# Fitting a nanobody to an OmpR/PhoB-type domain

A binder on a largely helical surface must cover small, nonpolar side chains while accommodating the charged and polar groups beside them. That was the problem posed by this bacterial OmpR/PhoB-type domain-containing protein, whose site mixed alanine, proline and methionine with glutamine, glutamate and basic residues.

Target sequence: MSSPVFDPMNQTILSDGQRVQLTPKAFALLEQLRASTGQLVTKDNLLNSVWPHVCVGDAVLKNTIREIRRALQDDPRQPRFIETVHRRGLSLGQ

Starting nanobody: QVQLVESGGGLVQPGGSLRLSCAASGSLSDLFSVGWYRQAPGEQRESVASMINNRYPLYADSVKGRFTISRDNAKNTVALQMNSLKPEDTAVYYCHAIRYSDNSATHYWGQGTQVTVSS

A model of the two together, with the target as the first chain:
């Protein structure tokens, strides 16, 4: 299994031989997690990073994470990439 | 609204070093990242390094351990220190910034600076 290849110009991911389009906010969220690989990123940090001037609800963040997991083919019950640290935030694994 | 100006390119021998600098002006609020892309003749432009939210560096695998991105907030510049240069690093290097909105990504580009690694 190889690491995903990321394309910021087009907001796409090449993972396991498939190229998947992400929405701009989903790609930005993924970039923040990639830049903090192995570190916990709090919900507030993610919201301030990706939605700096908007008040968004938890559903927007949850749906954005689900979009990223789908693109990475990342099962939340057996995650290879994104771990949810309950009530504290998210981290991107290696 | 955002203007990026690169400097520091040139000719260098394999194994040598160069430092690129990018001065940013205009409205910098809400920029998600500032960093560097490069393009060799006949190839697609590729990401080299990015500074996410003015704090978190990201690097292409091909340059990890050799290139270092840094930010000087006082001068409003982003620099790329390039060490152990190889002929494969020969390209035009572009300063790049991105702003994300709900439905789009806005890309800002400098004019580019040539880096040539040759005997």

All structures and binding changes were computed, and none was confirmed by measurement. Numbering runs sequentially along each chain and follows no antibody scheme. Each variant was built on, and compared with, the incumbent, the best design up to that point.

## D30→L/D102→K/A105→Q

If tested, D30→L/D102→K/A105→Q would be expected to fall far behind the starting design. In CDR1, D30 had hydrogen-bonded to target H53, which a leucine side chain cannot do. In CDR3, D102 and A105 had only grazed the target, though the new lysine may have been repelled by target K25. The variant had no reliable pose, and the three effects could not be separated.

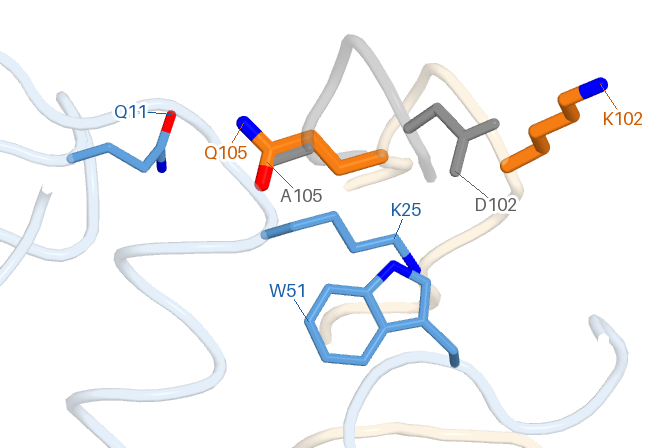
D102→K/A105→Q overlaid on the earlier pose near target Q11, K25 and W51, with old side chains gray, new ones orange and target residues blue. Throughout, dashed lines are the polar contacts of just the one model drawn; the text counts only contacts that most of the models share.

## L58→I/Y100→W

The predicted verdict on L58→I/Y100→W was strongly destabilizing for binding. L58 in CDR2 had rested against target R34 and A35, and Y100 in CDR3 against target Q11, P24 and A28. Branching nearer the backbone or enlarging the ring might have spoiled either fit, but the model found no convincing pose to examine.

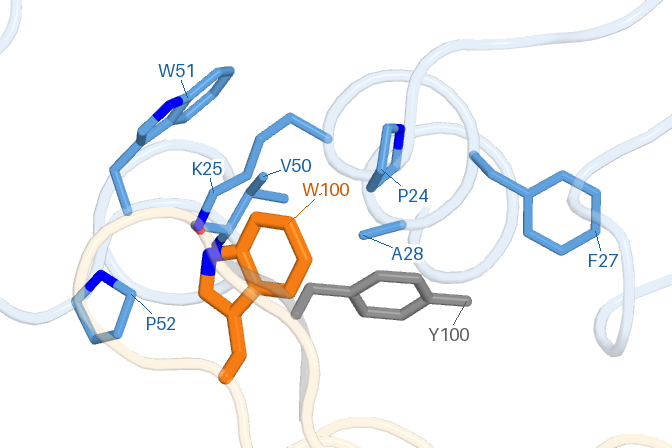
Y100→W superimposed on the earlier pose beside target P24, K25, F27 and A28.

## L58→V/Y100→R/S104→G

Modelled binding dropped steeply after L58→V/Y100→R/S104→G, and the placement became uncertain. Valine shortened the side chain facing target R34 and A35, while arginine exchanged the ring at position 100 for a flexible cation. Glycine may also have loosened CDR3, where S104 had brushed target P24.

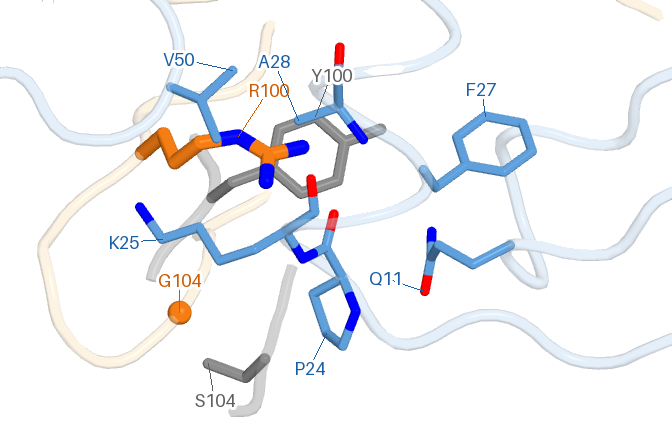
Y100→R/S104→G laid onto the earlier pose near target Q11, P24, F27 and A28.

## D30→S/F32→Y

D30→S/F32→Y was predicted to finish well behind the incumbent. In CDR1, F32 had lain against target A28, E31 and Q32, where an added hydroxyl might have lacked room. Serine also removed the carboxylate near target H53. Without a trustworthy pose, neither explanation could be preferred.

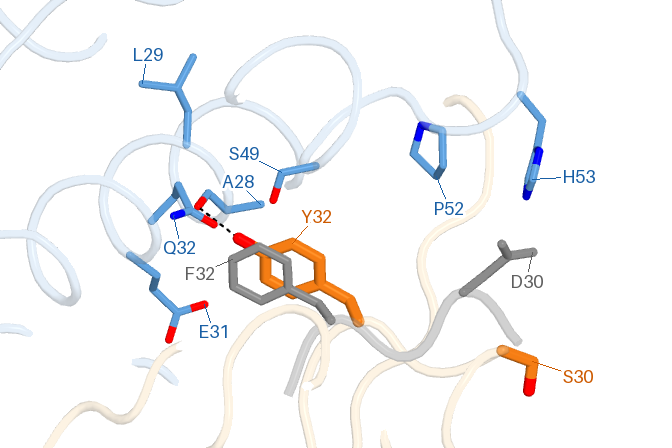
D30→S/F32→Y with target A28, E31, Q32 and H53.

## Y56→T

Y56→T was computed to be about neutral for binding. This CDR2 position exchanged a tyrosine contact with target Q32 for a threonine contact with target A35. The large ring therefore seemed dispensable, but the starting design remained the incumbent.

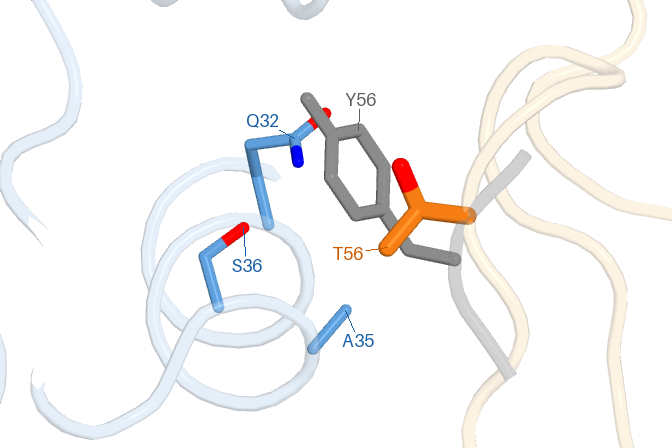
Y56→T beside target Q32, A35 and S36.

## N103→S

After N103→S, predicted binding moved neither up nor down appreciably. Both small polar side chains only skimmed target P24 from CDR3, so there was probably little to gain or lose. The replacement was set aside.

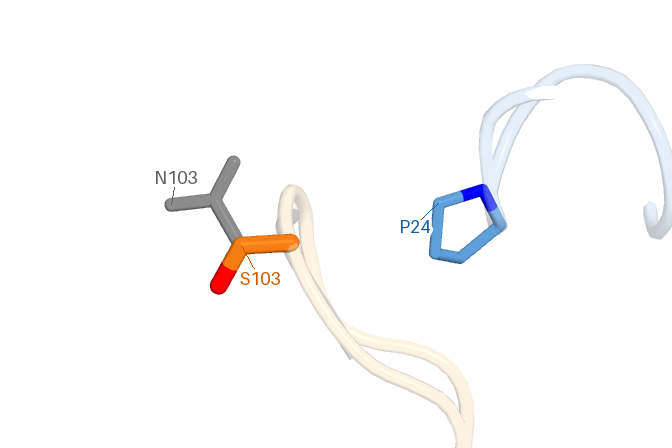
N103→S next to target P24.

## F32→W/Y56→I/I98→F

F32→W/Y56→I/I98→F was expected to trail the incumbent by a wide margin. Tryptophan added bulk against the target helix bearing A28, and isoleucine replaced the ring on target Q32. Phenylalanine enlarged a CDR3 residue that had scarcely reached target P8 and Q11. Crowding was plausible, although no dependable pose emerged.

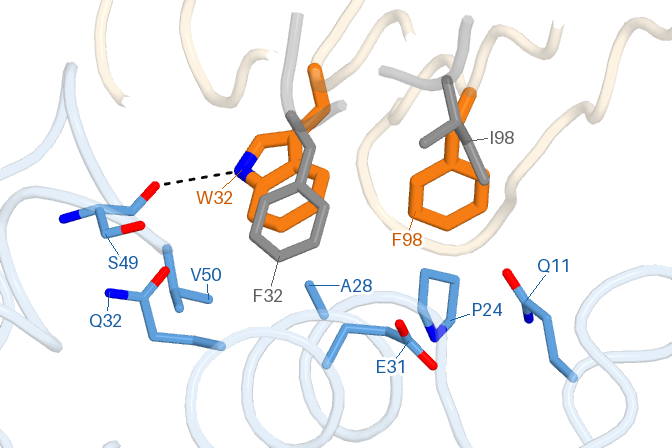
F32→W/I98→F among target Q11, P24, A28, E31 and Q32.

## F32→L/I52→M

The model judged F32→L/I52→M severely destabilizing for binding and could not place the variant with confidence. F32 and the CDR2 residue I52 had both contacted target Q32, with I52 also covering target A35. The replacements stayed hydrophobic, suggesting that shape mattered at one or both positions.

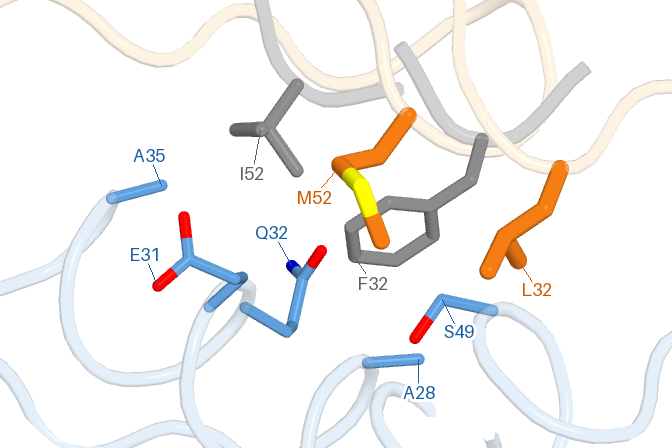
F32→L/I52→M near target A28, E31, Q32 and A35.

## S29→Y/N54→D/D102→E

Predicted binding rose with S29→Y/N54→D/D102→E, and this variant became the incumbent. In CDR1, Y29 lay against target H53, whereas serine had made no lasting contact. E102 packed against target K25 and hydrogen-bonded to target W51, plausibly because its extra methylene extended the carboxylate's reach. Position 54 in CDR2 had no persistent partner before or after.

Elsewhere, binder I52 shifted from target Q32 and A35 to E31, and binder Y100 gained target F27. No single replacement could be given the credit.

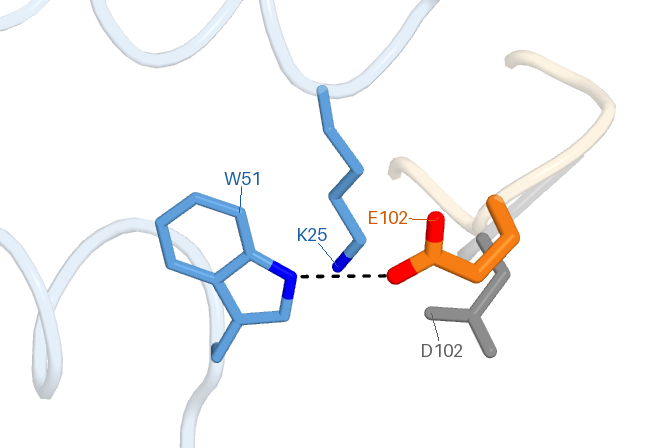
D102→E beside target K25 and W51.

## Y29→F/P57→A

In a test, Y29→F/P57→A would be expected to come out behind the new incumbent. F29 barely reached target H53, and binder E102 lost its contacts with target K25 and W51. Position 57 in CDR2 remained in marginal contact with target A35. Losing either the hydroxyl or proline's rigidity might have shifted the binder.

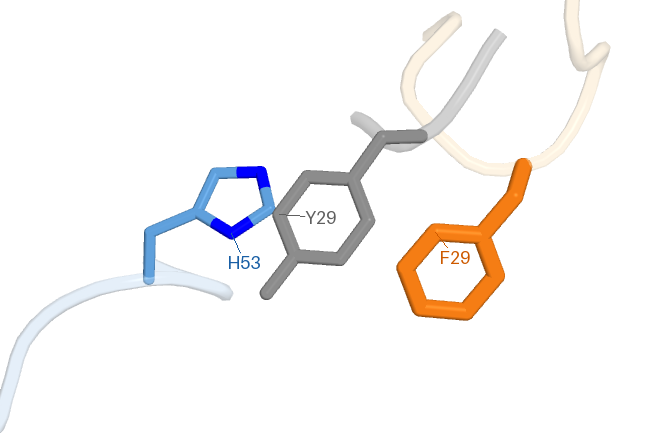
Y29→F next to target H53.

## Y56→N

The computed verdict on Y56→N was destabilizing for binding. Tyrosine by then covered both target Q32 and A35, whereas asparagine kept only A35, and binder N53 lost its packing on target S49. Since threonine had been tolerated earlier, smaller size alone seemed an insufficient explanation. Asparagine's more polar, methyl-free side chain may have suited the spot less well.

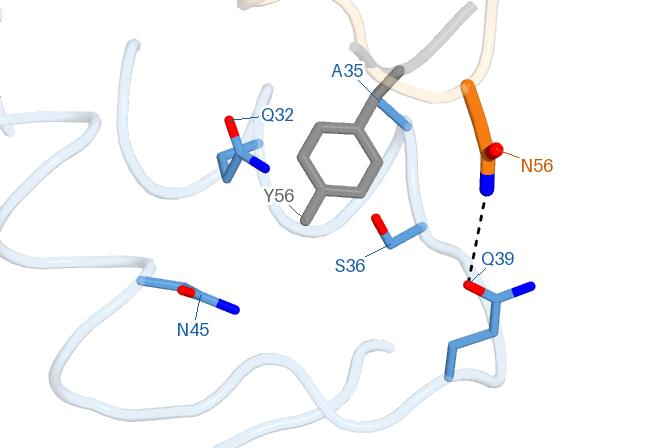
Y56→N near target Q32, A35 and N45.

## Y100→Q

Per the model, binding fell sharply after Y100→Q. Tyrosine had spanned target Q11, P24, F27 and A28, with a backbone hydrogen bond to target K25. Glutamine hydrogen-bonded to K25 but packed on target P52 instead.

Binder I52 regained target Q32 and A35 while losing E31, and binder S101 added a backbone hydrogen bond to target K25. However, binder Y29 and H96 lost target H53 and M9, respectively. This single replacement suggested that polar contacts could not compensate for the ring's broad packing.

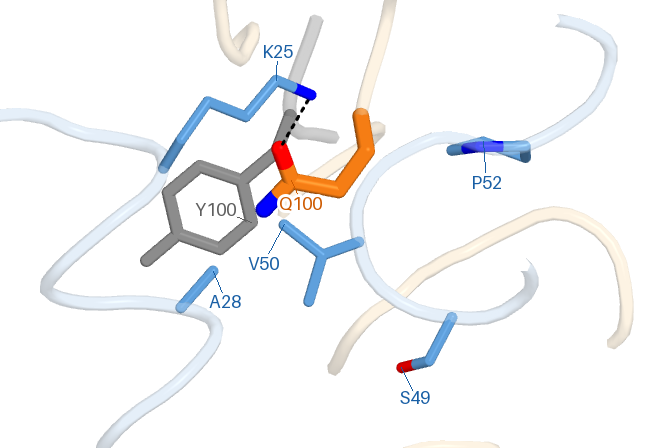
Y100→Q near target K25, A28 and P52, with the old binder laid onto the new pose.

## L58→Y

L58→Y was predicted to come out ahead and became the incumbent. Tyrosine preserved leucine's packing on target R34 and A35 and added a hydrogen bond to R34. A ring tipped with a hydroxyl plausibly suited both arginine's hydrocarbon stem and its polar end. Binder D30 also gained contact with target P52, while binder H96 lost target M9.

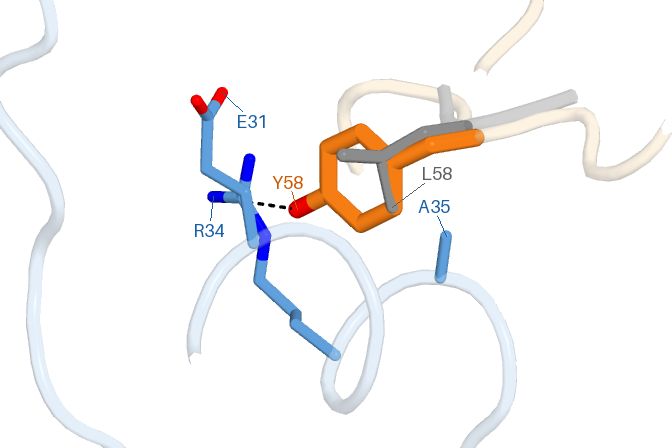
L58→Y beside target E31, R34 and A35.

## D30→Y/N53→Q/E102→M

D30→Y/N53→Q/E102→M was computed to destabilize binding. Y30 hardly touched target P52, while Q53 in CDR2 preserved the packing on target S49. Methionine lacked the carboxylate that had complemented target K25 and W51, and both interactions faded, a plausible but unisolated cause. New packing of binder F32 on target S49 and binder Y100 on target E31 did not make up the loss.

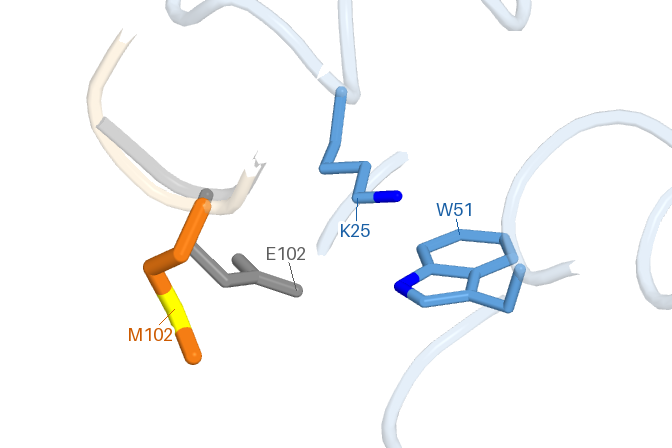
E102→M near target K25 and W51.

## Y56→N/P57→M/H107→V

Modelled binding declined greatly with Y56→N/P57→M/H107→V, leaving no credible pose. Asparagine at position 56 had already been unfavorable alone. Methionine additionally removed proline's constraint on CDR2, and valine replaced a CDR3 histidine that had lain against target P8 and M9. Either might have deepened the loss.

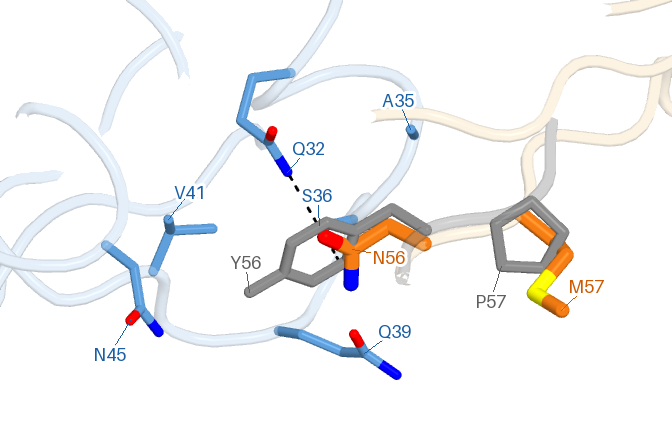
Y56→N/P57→M near target Q32, A35 and N45.

## Y56→T/N103→S

Y56→T/N103→S was expected to outperform the incumbent and took its place. Where tyrosine had packed on target Q32, threonine hydrogen-bonded to it and packed on target A35, a pairing suited to its hydroxyl and methyl groups. S103 still only grazed target P24, and binder F32 traded target Q32 for S49.

Each replacement had been neutral alone in the starting design. The gain might therefore have depended on their combination or on the replacements adopted since.

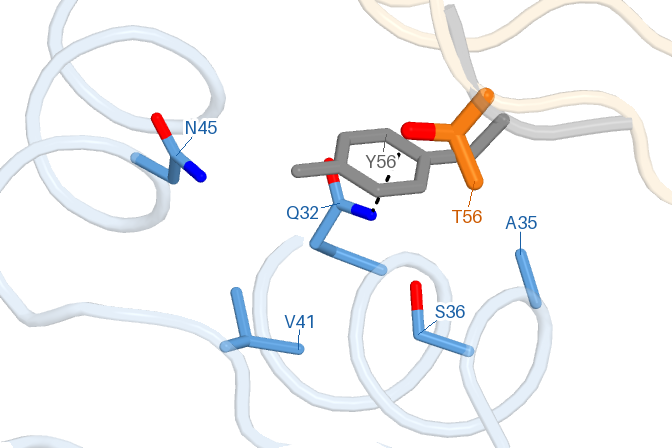
Y56→T beside target Q32, A35 and N45.

## F32→Y/Y100→E/S104→L

The prediction for F32→Y/Y100→E/S104→L was strongly destabilizing, with no settled pose. Glutamate removed the ring at position 100 and put a negative charge near target E31, to which tyrosine had hydrogen-bonded. Y32 added a hydroxyl where phenylalanine had fitted target A28, E31 and S49, and L104 added bulk near target P24. Their separate contributions remained unknown.

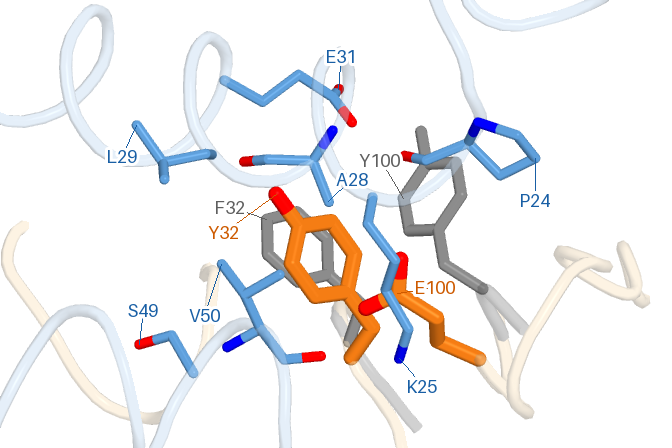
F32→Y/Y100→E overlaid on the earlier pose near target P24, A28, E31 and S49.

## What the predictions favored

The best design carried S29→Y/N54→D/Y56→T/L58→Y/D102→E/N103→S. It was predicted to bind far better than the start, with a confidently modelled interface.

Final nanobody: QVQLVESGGGLVQPGGSLRLSCAASGSLYDLFSVGWYRQAPGEQRESVASMINDRTPYYADSVKGRFTISRDNAKNTVALQMNSLKPEDTAVYYCHAIRYSESSATHYWGQGTQVTVSS

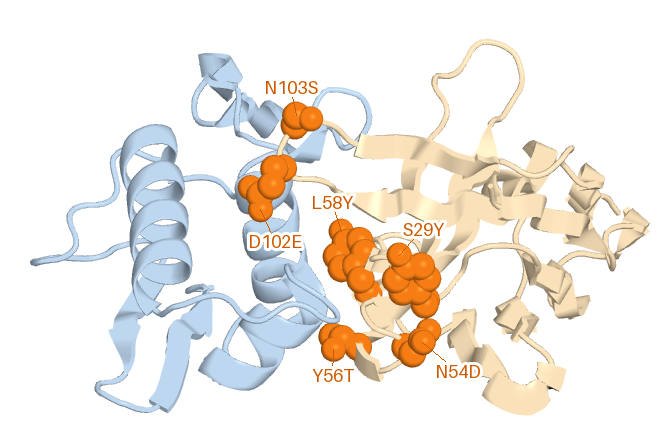
The final complex, with the target pale blue, the binder pale orange and side chains that differ from the start as orange spheres.

The predictions favored a core of two binder rings: Y100 across target Q11, P24, F27 and A28, and F32 against target A28, E31 and S49. Every variant altering either fared far worse, although only Y100→Q was examined alone. Binder H107 and the framework aromatics Y37 and W109 covered target M9.

Around this core, the models favored side chains that combined packing with polarity. Binder Y58 lay on target R34 and A35, although its hydrogen bond did not persist in the final model. Compact T56 served target Q32 and A35, long acidic E102 met target K25 and W51, and Y29 rested on target H53. Binder I52, N53 and R55 added contacts with target Q32, S49 and N45, respectively.

The predictions argued most directly against glutamine at binder position 100 and asparagine at 56. Less certainly, because other replacements accompanied them, they discouraged reshaping F32, placing isoleucine or valine at 58, and removing the negative charge at 102.